A nanobody designed against 2-haloalkanoic acid dehalogenase

The target was 2-haloalkanoic acid dehalogenase from Paenibacillus: MLIDQAKEVVTVLRKKYKTGLITNGKTNIQYGKIDQIGMRNDFDIIIVSEEAGVKKPDPSIFEMACTALDVRSEECIYIGDHPMNDIEGAFRAGMETIWMQANQPWQDGLTAKPLHTIDQLSKLKELL

The starting nanobody, numbered sequentially along its chain, was: EVQLVESGGGLVQAGGSLRLSCVASGIDVSTNYMAWYRQPPGNERDWVATIFSRYINSADSVKGRFTVSRDNAKNTLYLQMNSLEPEDTATYYCWDQLGDIWGQGTLVTVSS

Here is the predicted structure of the unmutated complex.
Amino acid sequence: MLIDQAKEVVTVLRKKYKTGLITNGKTNIQYGKIDQIGMRNDFDIIIVSEEAGVKKPDPSIFEMACTALDVRSEECIYIGDHPMNDIEGAFRAGMETIWMQANQPWQDGLTAKPLHTIDQLSKLKELL
Amino acid sequence: EVQLVESGGGLVQAGGSLRLSCVASGIDVSTNYMAWYRQPPGNERDWVATIFSRYINSADSVKGRFTVSRDNAKNTLYLQMNSLEPEDTATYYCWDQLGDIWGQGTLVTVSS
Repeated sequence: MLIDQAKEVVTVLRKKYKTGLITNGKTNIQYGKIDQIGMRNDFDIIIVSEEAGVKKPDPSIFEMACTALDVRSEECIYIGDHPMNDIEGAFRAGMETIWMQANQPWQDGLTAKPLHTIDQLSKLKELL
Repeated sequence: EVQLVESGGGLVQAGGSLRLSCVASGIDVSTNYMAWYRQPPGNERDWVATIFSRYINSADSVKGRFTVSRDNAKNTLYLQMNSLEPEDTATYYCWDQLGDIWGQGTLVTVSS
């Protein structure tokens, strides 16, 4: 069910946007998850932290994605669920953010100000 | 349209060196996110090294021994493998992420 929403959302958004995926983890594991949900070809770039040699929230991994997509960070919106790794990391790299509320509470001391906070990925189709 | 052709594999003694080549057509190795993977007999493919723009990284198991590089004039990606160990025995594949394109592979056998 959530997997179906993610694929549908990315399919719609790809009609208007360049799409990328940044994930922390081991190469075999992360590509295996992407293959299992059938989304290997739904992104213009996939960056796995093991391959990149750097992980979220380090700004270098977000900069790598911008280079791959030939865009500036100011032109990007990053969607993620982890307040520090995803939202604060992307914000510090110069991106706008949308926080997907899941099991992670917002952490004290973060400076990011997401454009939106959502609880369903399908909301992205309305906001973007 | 996009093709990747690996070559340079063979039998080598432990401690030896080998350089693999991946000749590309239909893409530009100078700009694409590309990698080397290897598949030991009977096992899944394992990531070896990635090159993209100025970014280069390699797996811990080969760091310091294997070097990925490219020759833009020949549109060719290289993997220089030094201090080879029997555990490096595998079929080595070149990969282009954008098209999810793999070459046919080149076999490397490292004898003890």

Every structure and binding outcome described here was predicted by computer rather than measured.

The starting design served as the first template, and the first step changed Ser53 to Asn and Tyr55 to Ser in its CDR2 loop. Ser53 had grazed the target's Thr67, and Tyr55 had rested on its Met64. The variant ranked worse and could not be placed reliably. Losing a ring against the nonpolar methionine may have mattered, although the two mutations could not be separated.

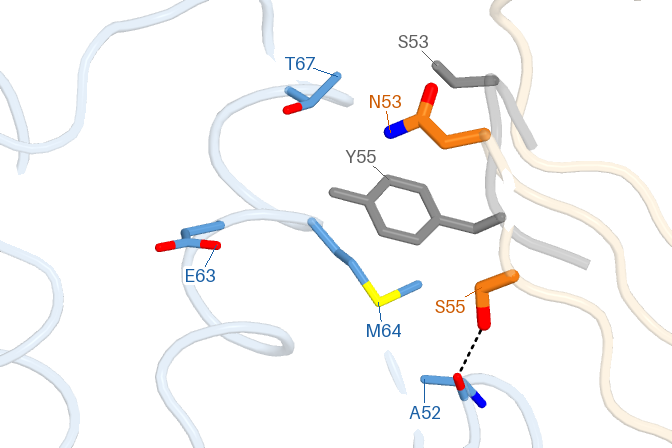
Ser53 to Asn and Tyr55 to Ser near target Glu63, Met64 and Thr67, with old side chains gray, new ones orange and target residues blue. These views use one predicted model apiece and draw its polar contacts as dashes; a bond that most other predictions lack is treated as absent in the text.

The next step combined Tyr55 to Lys with Gln97 to Glu. Tyr55 lay against target Met64, while Gln97, in CDR3, touched target Ile46 and hydrogen-bonded to its backbone and to target Tyr31. Computed binding went down, and the pose was uncertain. Lysine is a poor substitute for a ring, and glutamate lacks glutamine's hydrogen-bond donor, so either could have contributed.

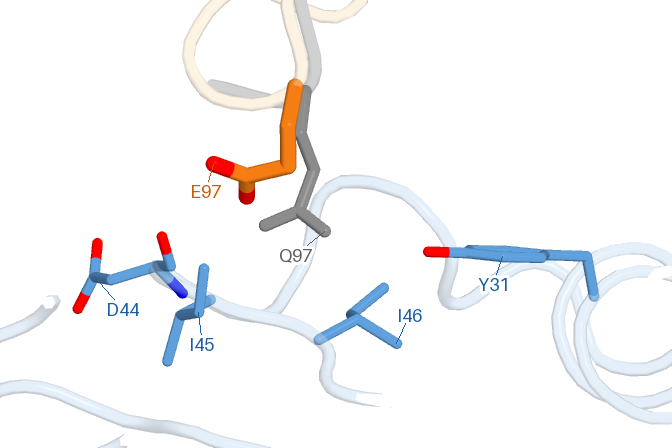
Gln97 to Glu, overlaid on the template's pose, with target Tyr31, Asp44, Ile45 and Ile46.

Phe52 to Gln was then tested alone, at a CDR2 position that leaned on Met64 and Ala68 of a target helix. This variant underperformed in silico and had no dependable pose. A polar amide was probably ill suited to covering that hydrophobic patch.

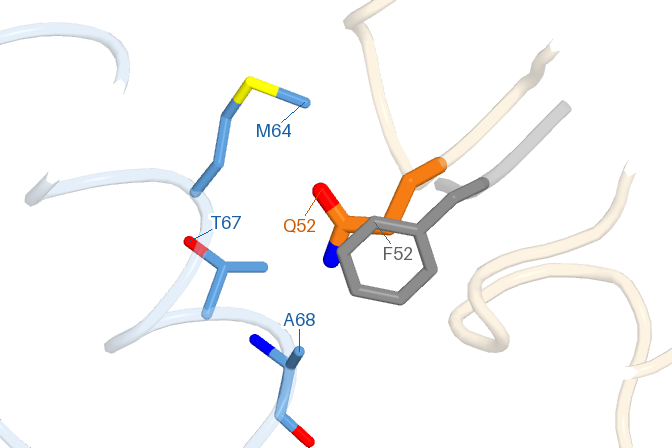
Phe52 to Gln beside target Met64, Thr67 and Ala68.

Gln97 to Asn shortened the side chain that had reached target Tyr31 and Ile46. The modelled interface improved greatly, and the variant became the template. Asn97 gave up the Tyr31 bond but kept one to the Ile46 backbone and settled against target Ile45. Elsewhere, binder Thr50 and Trp95 gained contacts with target Glu51, and binder Leu98 met target Asp44. The binder lost contacts from Tyr33 to target Ile45, Tyr37 to target Thr27, and Asn57 to the Glu51 backbone. The shorter amide apparently let the nanobody sit differently against the target's strand.

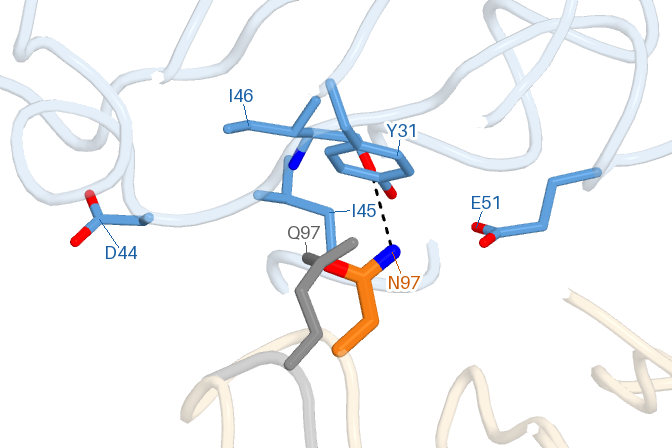
Gln97 to Asn among target Tyr31, Asp44, Ile45, Ile46 and Glu51.

Tyr55 to Phe was next paired with Leu98 to Gln. Tyr55 now touched target Ser60 and Met64, and Leu98, in CDR3, lay against target Asp44. The pair outperformed the template in silico, and both were carried forward. Phe55 kept the same partners, suggesting that the hydroxyl was dispensable. Gln98 contacted target Ile45 and Ala68 and hydrogen-bonded to the Ala68 backbone. That bond, which a leucine side chain cannot make, may have helped, but neither mutation was tested alone.

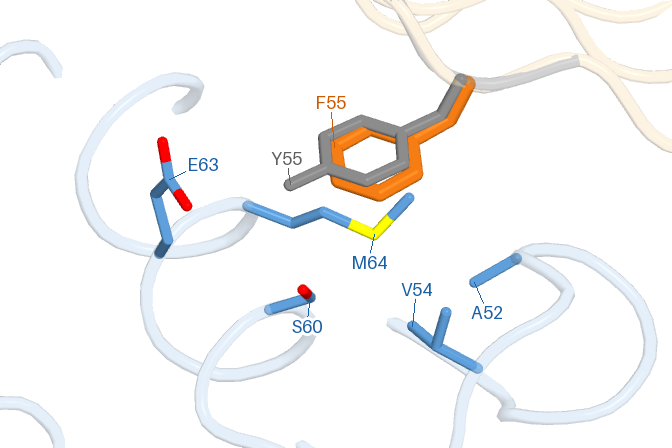
Tyr55 to Phe with target Ala52, Val54, Ser60, Glu63 and Met64.

Tyr33 to His and Thr50 to Asn both altered partners of target Glu51. Tyr33, in CDR1, touched the target's Ile47 and Glu51 and hydrogen-bonded to Glu51 and the Ala52 backbone, while Thr50, in CDR2, bonded to the Glu51 backbone. Computed binding fell sharply, with no trustworthy pose. Both replacements can form hydrogen bonds, but their different reach may not have fitted this network.

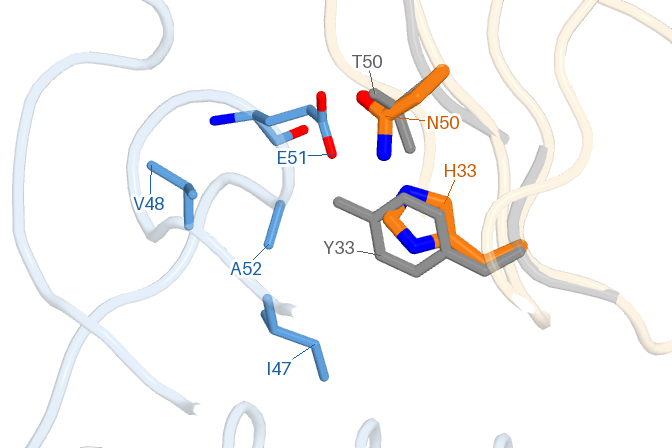
Tyr33 to His and Thr50 to Asn, overlaid on the template's pose, with target Ile47, Val48, Glu51 and Ala52.

Another step changed Arg54 to Lys and Asn57 to Asp in CDR2. Arg54 only brushed target Ser60 and Glu63, whereas Asn57 touched target Gly53 and bonded to the backbone of target Glu50. The design ranked far worse, and its position was unresolved. The lysine preserved a charge, but the aspartate added a negative one near the target's Glu50 and Glu51, making repulsion a plausible cause.

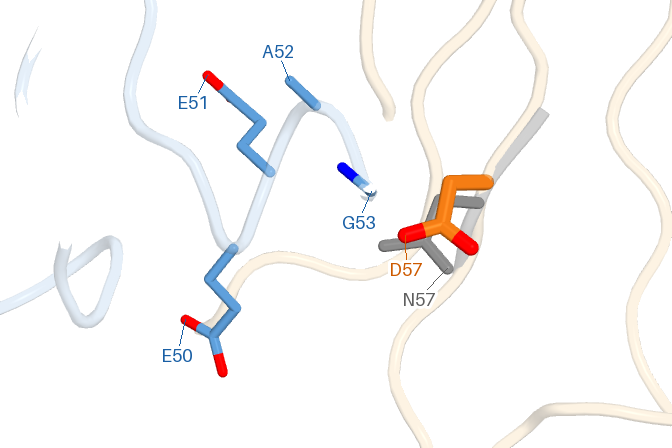
Asn57 to Asp near target Glu50, Glu51, Ala52 and Gly53.

Phe55 to Leu and Asn97 to Ser reduced the side chain lying on target Ser60 and Met64 and the one engaging target Ile45 and the Ile46 backbone. The modelled interface deteriorated badly, leaving no credible arrangement. Leucine may have covered the helix less well, or serine may have been too short to reach the strand.

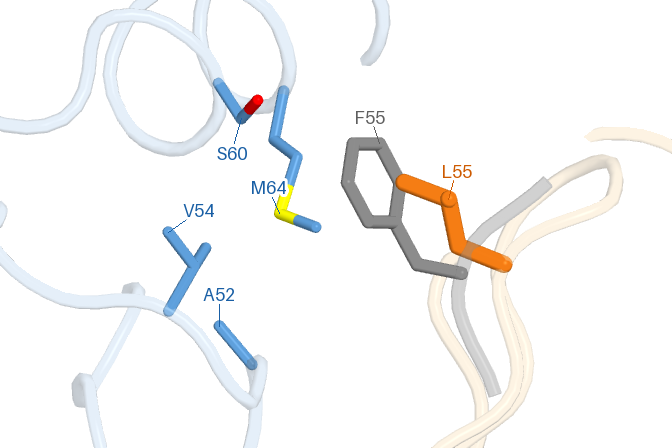
Phe55 to Leu with target Ala52, Val54, Ser60 and Met64.

Tyr33 to Glu was tried with Asn57 to Thr. The old residues had bonded to adjoining parts of the target, Tyr33 to Glu51 and Ala52, and Asn57 to Glu50. The variant underperformed by a wide margin in silico and could not be positioned with confidence. Glu33 would face another carboxylate where tyrosine had offered a donor, a likely penalty, while the threonine's effect remained unknown.

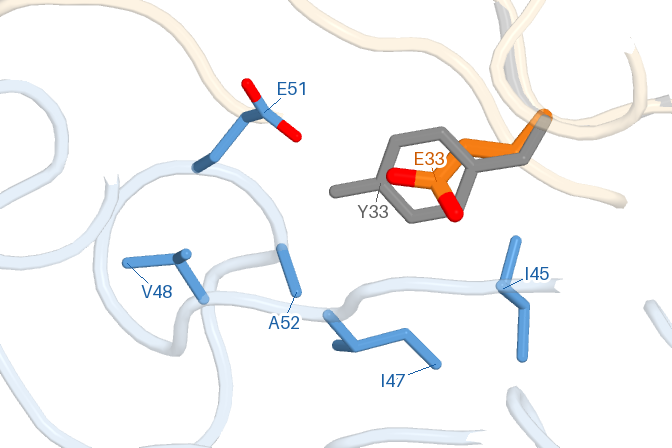
Tyr33 to Glu, overlaid on the template's pose, near target Ile47, Glu51 and Ala52.

Phe52 to Trp and Gln98 to Phe introduced larger rings. Phe52 had covered target Met64, Thr67 and Ala68, and Gln98 had touched target Ile45 and bonded to the Ala68 backbone. Computed binding dropped steeply, and no reliable pose emerged. Both positions adjoined Ala68, so crowding was possible, and phenylalanine could not reproduce the glutamine's side-chain hydrogen bonding.

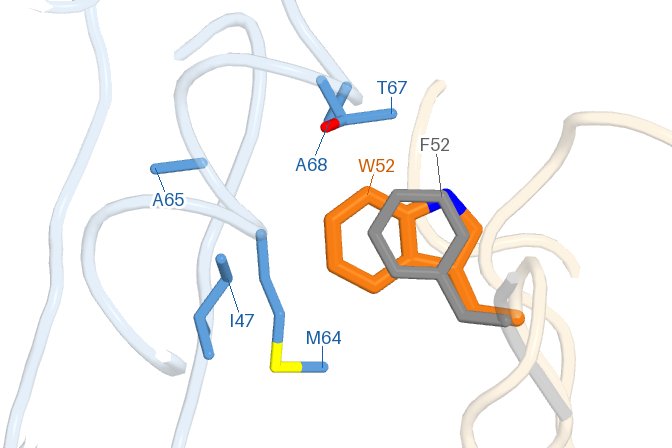
Phe52 to Trp among target Ile47, Met64, Thr67 and Ala68.

Asn57 to Asp was then combined with Asp100 to Asn. Asn57 bonded to the target's Glu50 backbone, while Asp100, in CDR3, had originally formed a salt bridge with target Arg40 but now merely skimmed target Asn41. The result ranked far worse, with an uncertain pose. The recurrence of Asp57 strengthened the suspicion that an acid was unwelcome near the target's glutamates.

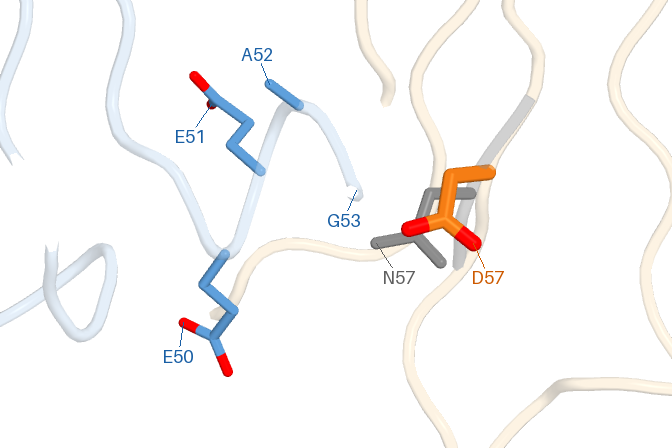
Asn57 to Asp beside target Glu50, Glu51, Ala52 and Gly53.

Thr50 to Lys and Asn97 to Phe replaced small polar residues bonded to the target backbone at Glu51 and Ile46, respectively. The modelled interface deteriorated severely, and the binder found no convincing placement. Either bulky replacement could have obstructed a close approach, and any attraction between lysine and the target's acids was evidently insufficient.

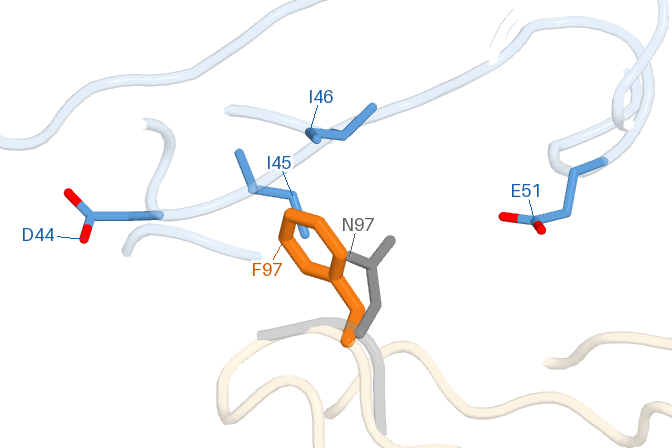
Asn97 to Phe, overlaid on the template's pose, with target Asp44, Ile45, Ile46 and Glu51.

Gln98 to Ala and Asp100 to Lys followed. Gln98 had engaged target Ile45 and Ala68, and Asp100 had lain loosely by target Asn41. Computed binding went down substantially. Lys100 formed a hydrogen bond to the backbone of target Phe43, but Ala98 only grazed target Asp44, and binder Trp95 lost contact with target Glu51. The new bond apparently did not make up for those losses.

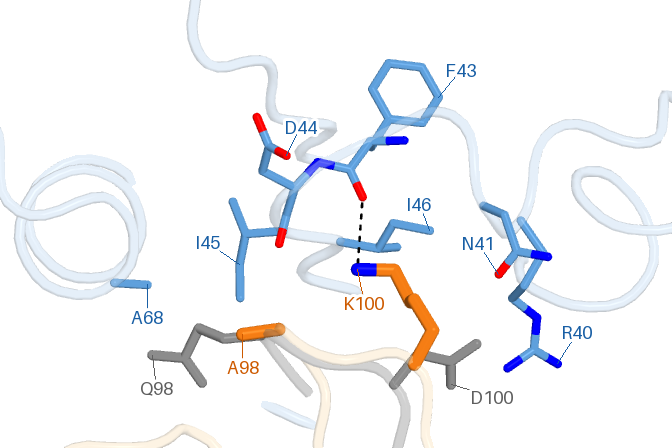
Gln98 to Ala and Asp100 to Lys near target Arg40, Asn41, Phe43, Asp44, Ile45 and Ala68.

The next step paired Asn57 to Ala with Asp100 to Asn. Asn57 had contacted target Gly53 and the Glu50 backbone, and Asp100 had scarcely reached target Asn41. This design outperformed the template in silico and replaced it. Ala57 sat lightly by target Glu51, Ala52 and Gly53, and Asn100 by target Arg40 and Asn41. In the binder's framework, Tyr37 regained target Thr27, and Asp46 formed a hydrogen bond to target Asn28. A small residue at 57 may have allowed this adjustment, though the gain could not be assigned to one mutation. Because Asn100 had also accompanied Asp57, the comparison did show that the predictions strongly preferred alanine to aspartate at 57.

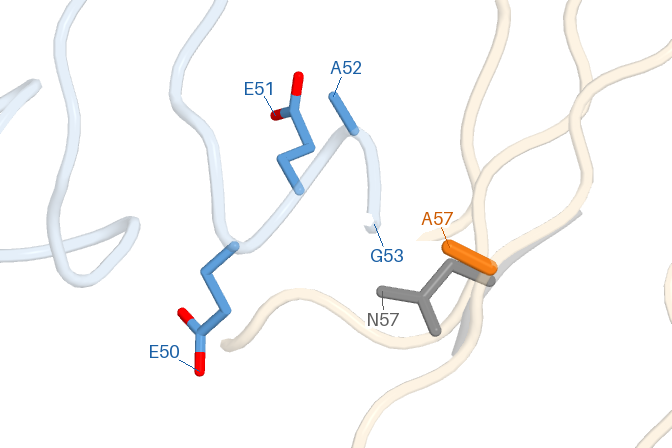
Asn57 to Ala with target Glu50, Glu51, Ala52 and Gly53.

Phe52 to Met and Ala57 to Met put flexible chains where a ring had covered target Met64, Thr67 and Ala68 and a methyl group had approached target Glu51 through Gly53. The variant ranked far worse and lacked a dependable pose. Met52 may have fitted the helix less snugly, or Met57 may have been too large.

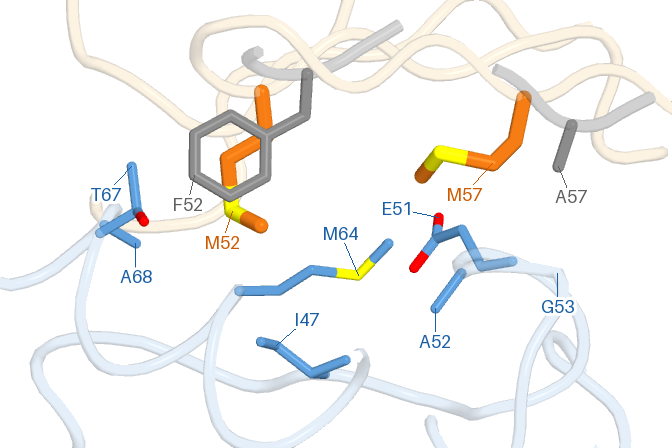
Phe52 to Met and Ala57 to Met near target Glu51, Ala52, Gly53, Met64, Thr67 and Ala68.

Tyr33 to Gly, made alone, removed the side chain that lay against target Glu51 and bonded to it and to the Ala52 backbone. The modelled interface deteriorated greatly, and the pose became unreliable. Tyr33 therefore appeared to be an anchor, although glycine could also have loosened the loop.

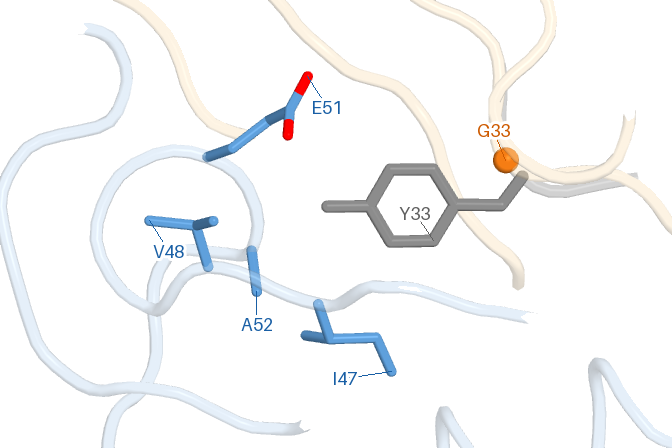
Tyr33 to Gly with target Ile47, Val48, Glu51 and Ala52.

Phe55 to Ile and Asn97 to Leu placed aliphatic residues where the binder had touched target Ser60 and Met64 and bonded to the target's Ile46 backbone. In silico the pair underperformed heavily, with no well-defined pose. Leucine resembles asparagine in shape but has no side-chain hydrogen bonds to offer, and isoleucine lacks a flat ring, so either could have been responsible.

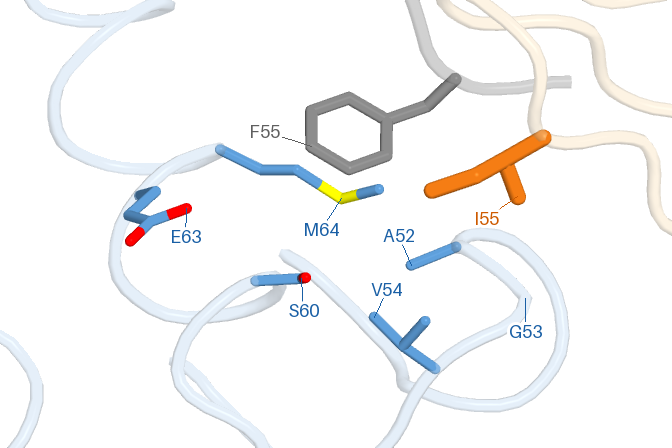
Phe55 to Ile near target Ala52, Gly53, Ser60, Glu63 and Met64.

The best design overall carried Tyr55 to Phe, Asn57 to Ala, Gln97 to Asn, Leu98 to Gln and Asp100 to Asn. It ranked far better than the start and had a confidently predicted interface. Its sequence was: EVQLVESGGGLVQAGGSLRLSCVASGIDVSTNYMAWYRQPPGNERDWVATIFSRFIASADSVKGRFTVSRDNAKNTLYLQMNSLEPEDTATYYCWDNQGNIWGQGTLVTVSS

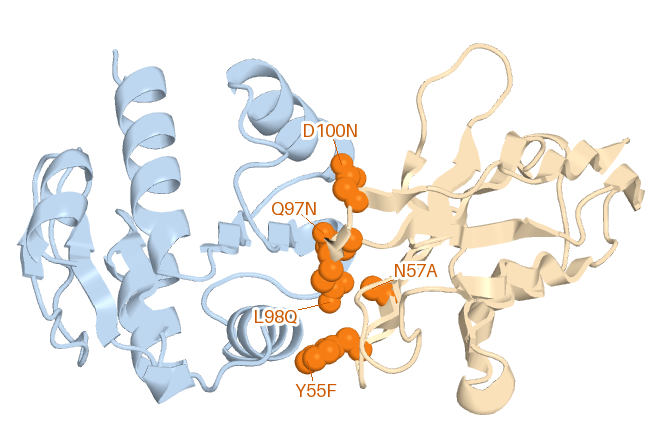
The final complex, with the target pale blue, the binder pale orange and the side chains that differ from the start as orange spheres.

The predictions favored a binder that surrounded target Glu51, with hydrogen bonds from Tyr33, Tyr37 and Thr50 and contact from Trp47 and Trp95. On the target helix around Met64, they favored aromatic rings at binder positions 52 and 55, with binder Arg54 forming a salt bridge to target Glu63. At the target's Ile45 and Ile46, the short amide of Asn97 gave the clearest single gain, and neighboring Gln98 also rested on Ile45, though its Ala68 bond was absent from the final model. The binder's framework added contacts with target Thr27 and Asn28, and a small, neutral residue suited position 57.

The predictions disfavored removing the Tyr33 side chain, making position 52 polar, and placing an acid at 57. On the weaker evidence of paired mutations, they also argued against an acid at 33, nonaromatic residues at 55, and bulky replacements at 50, 52, 57, 97 and 98.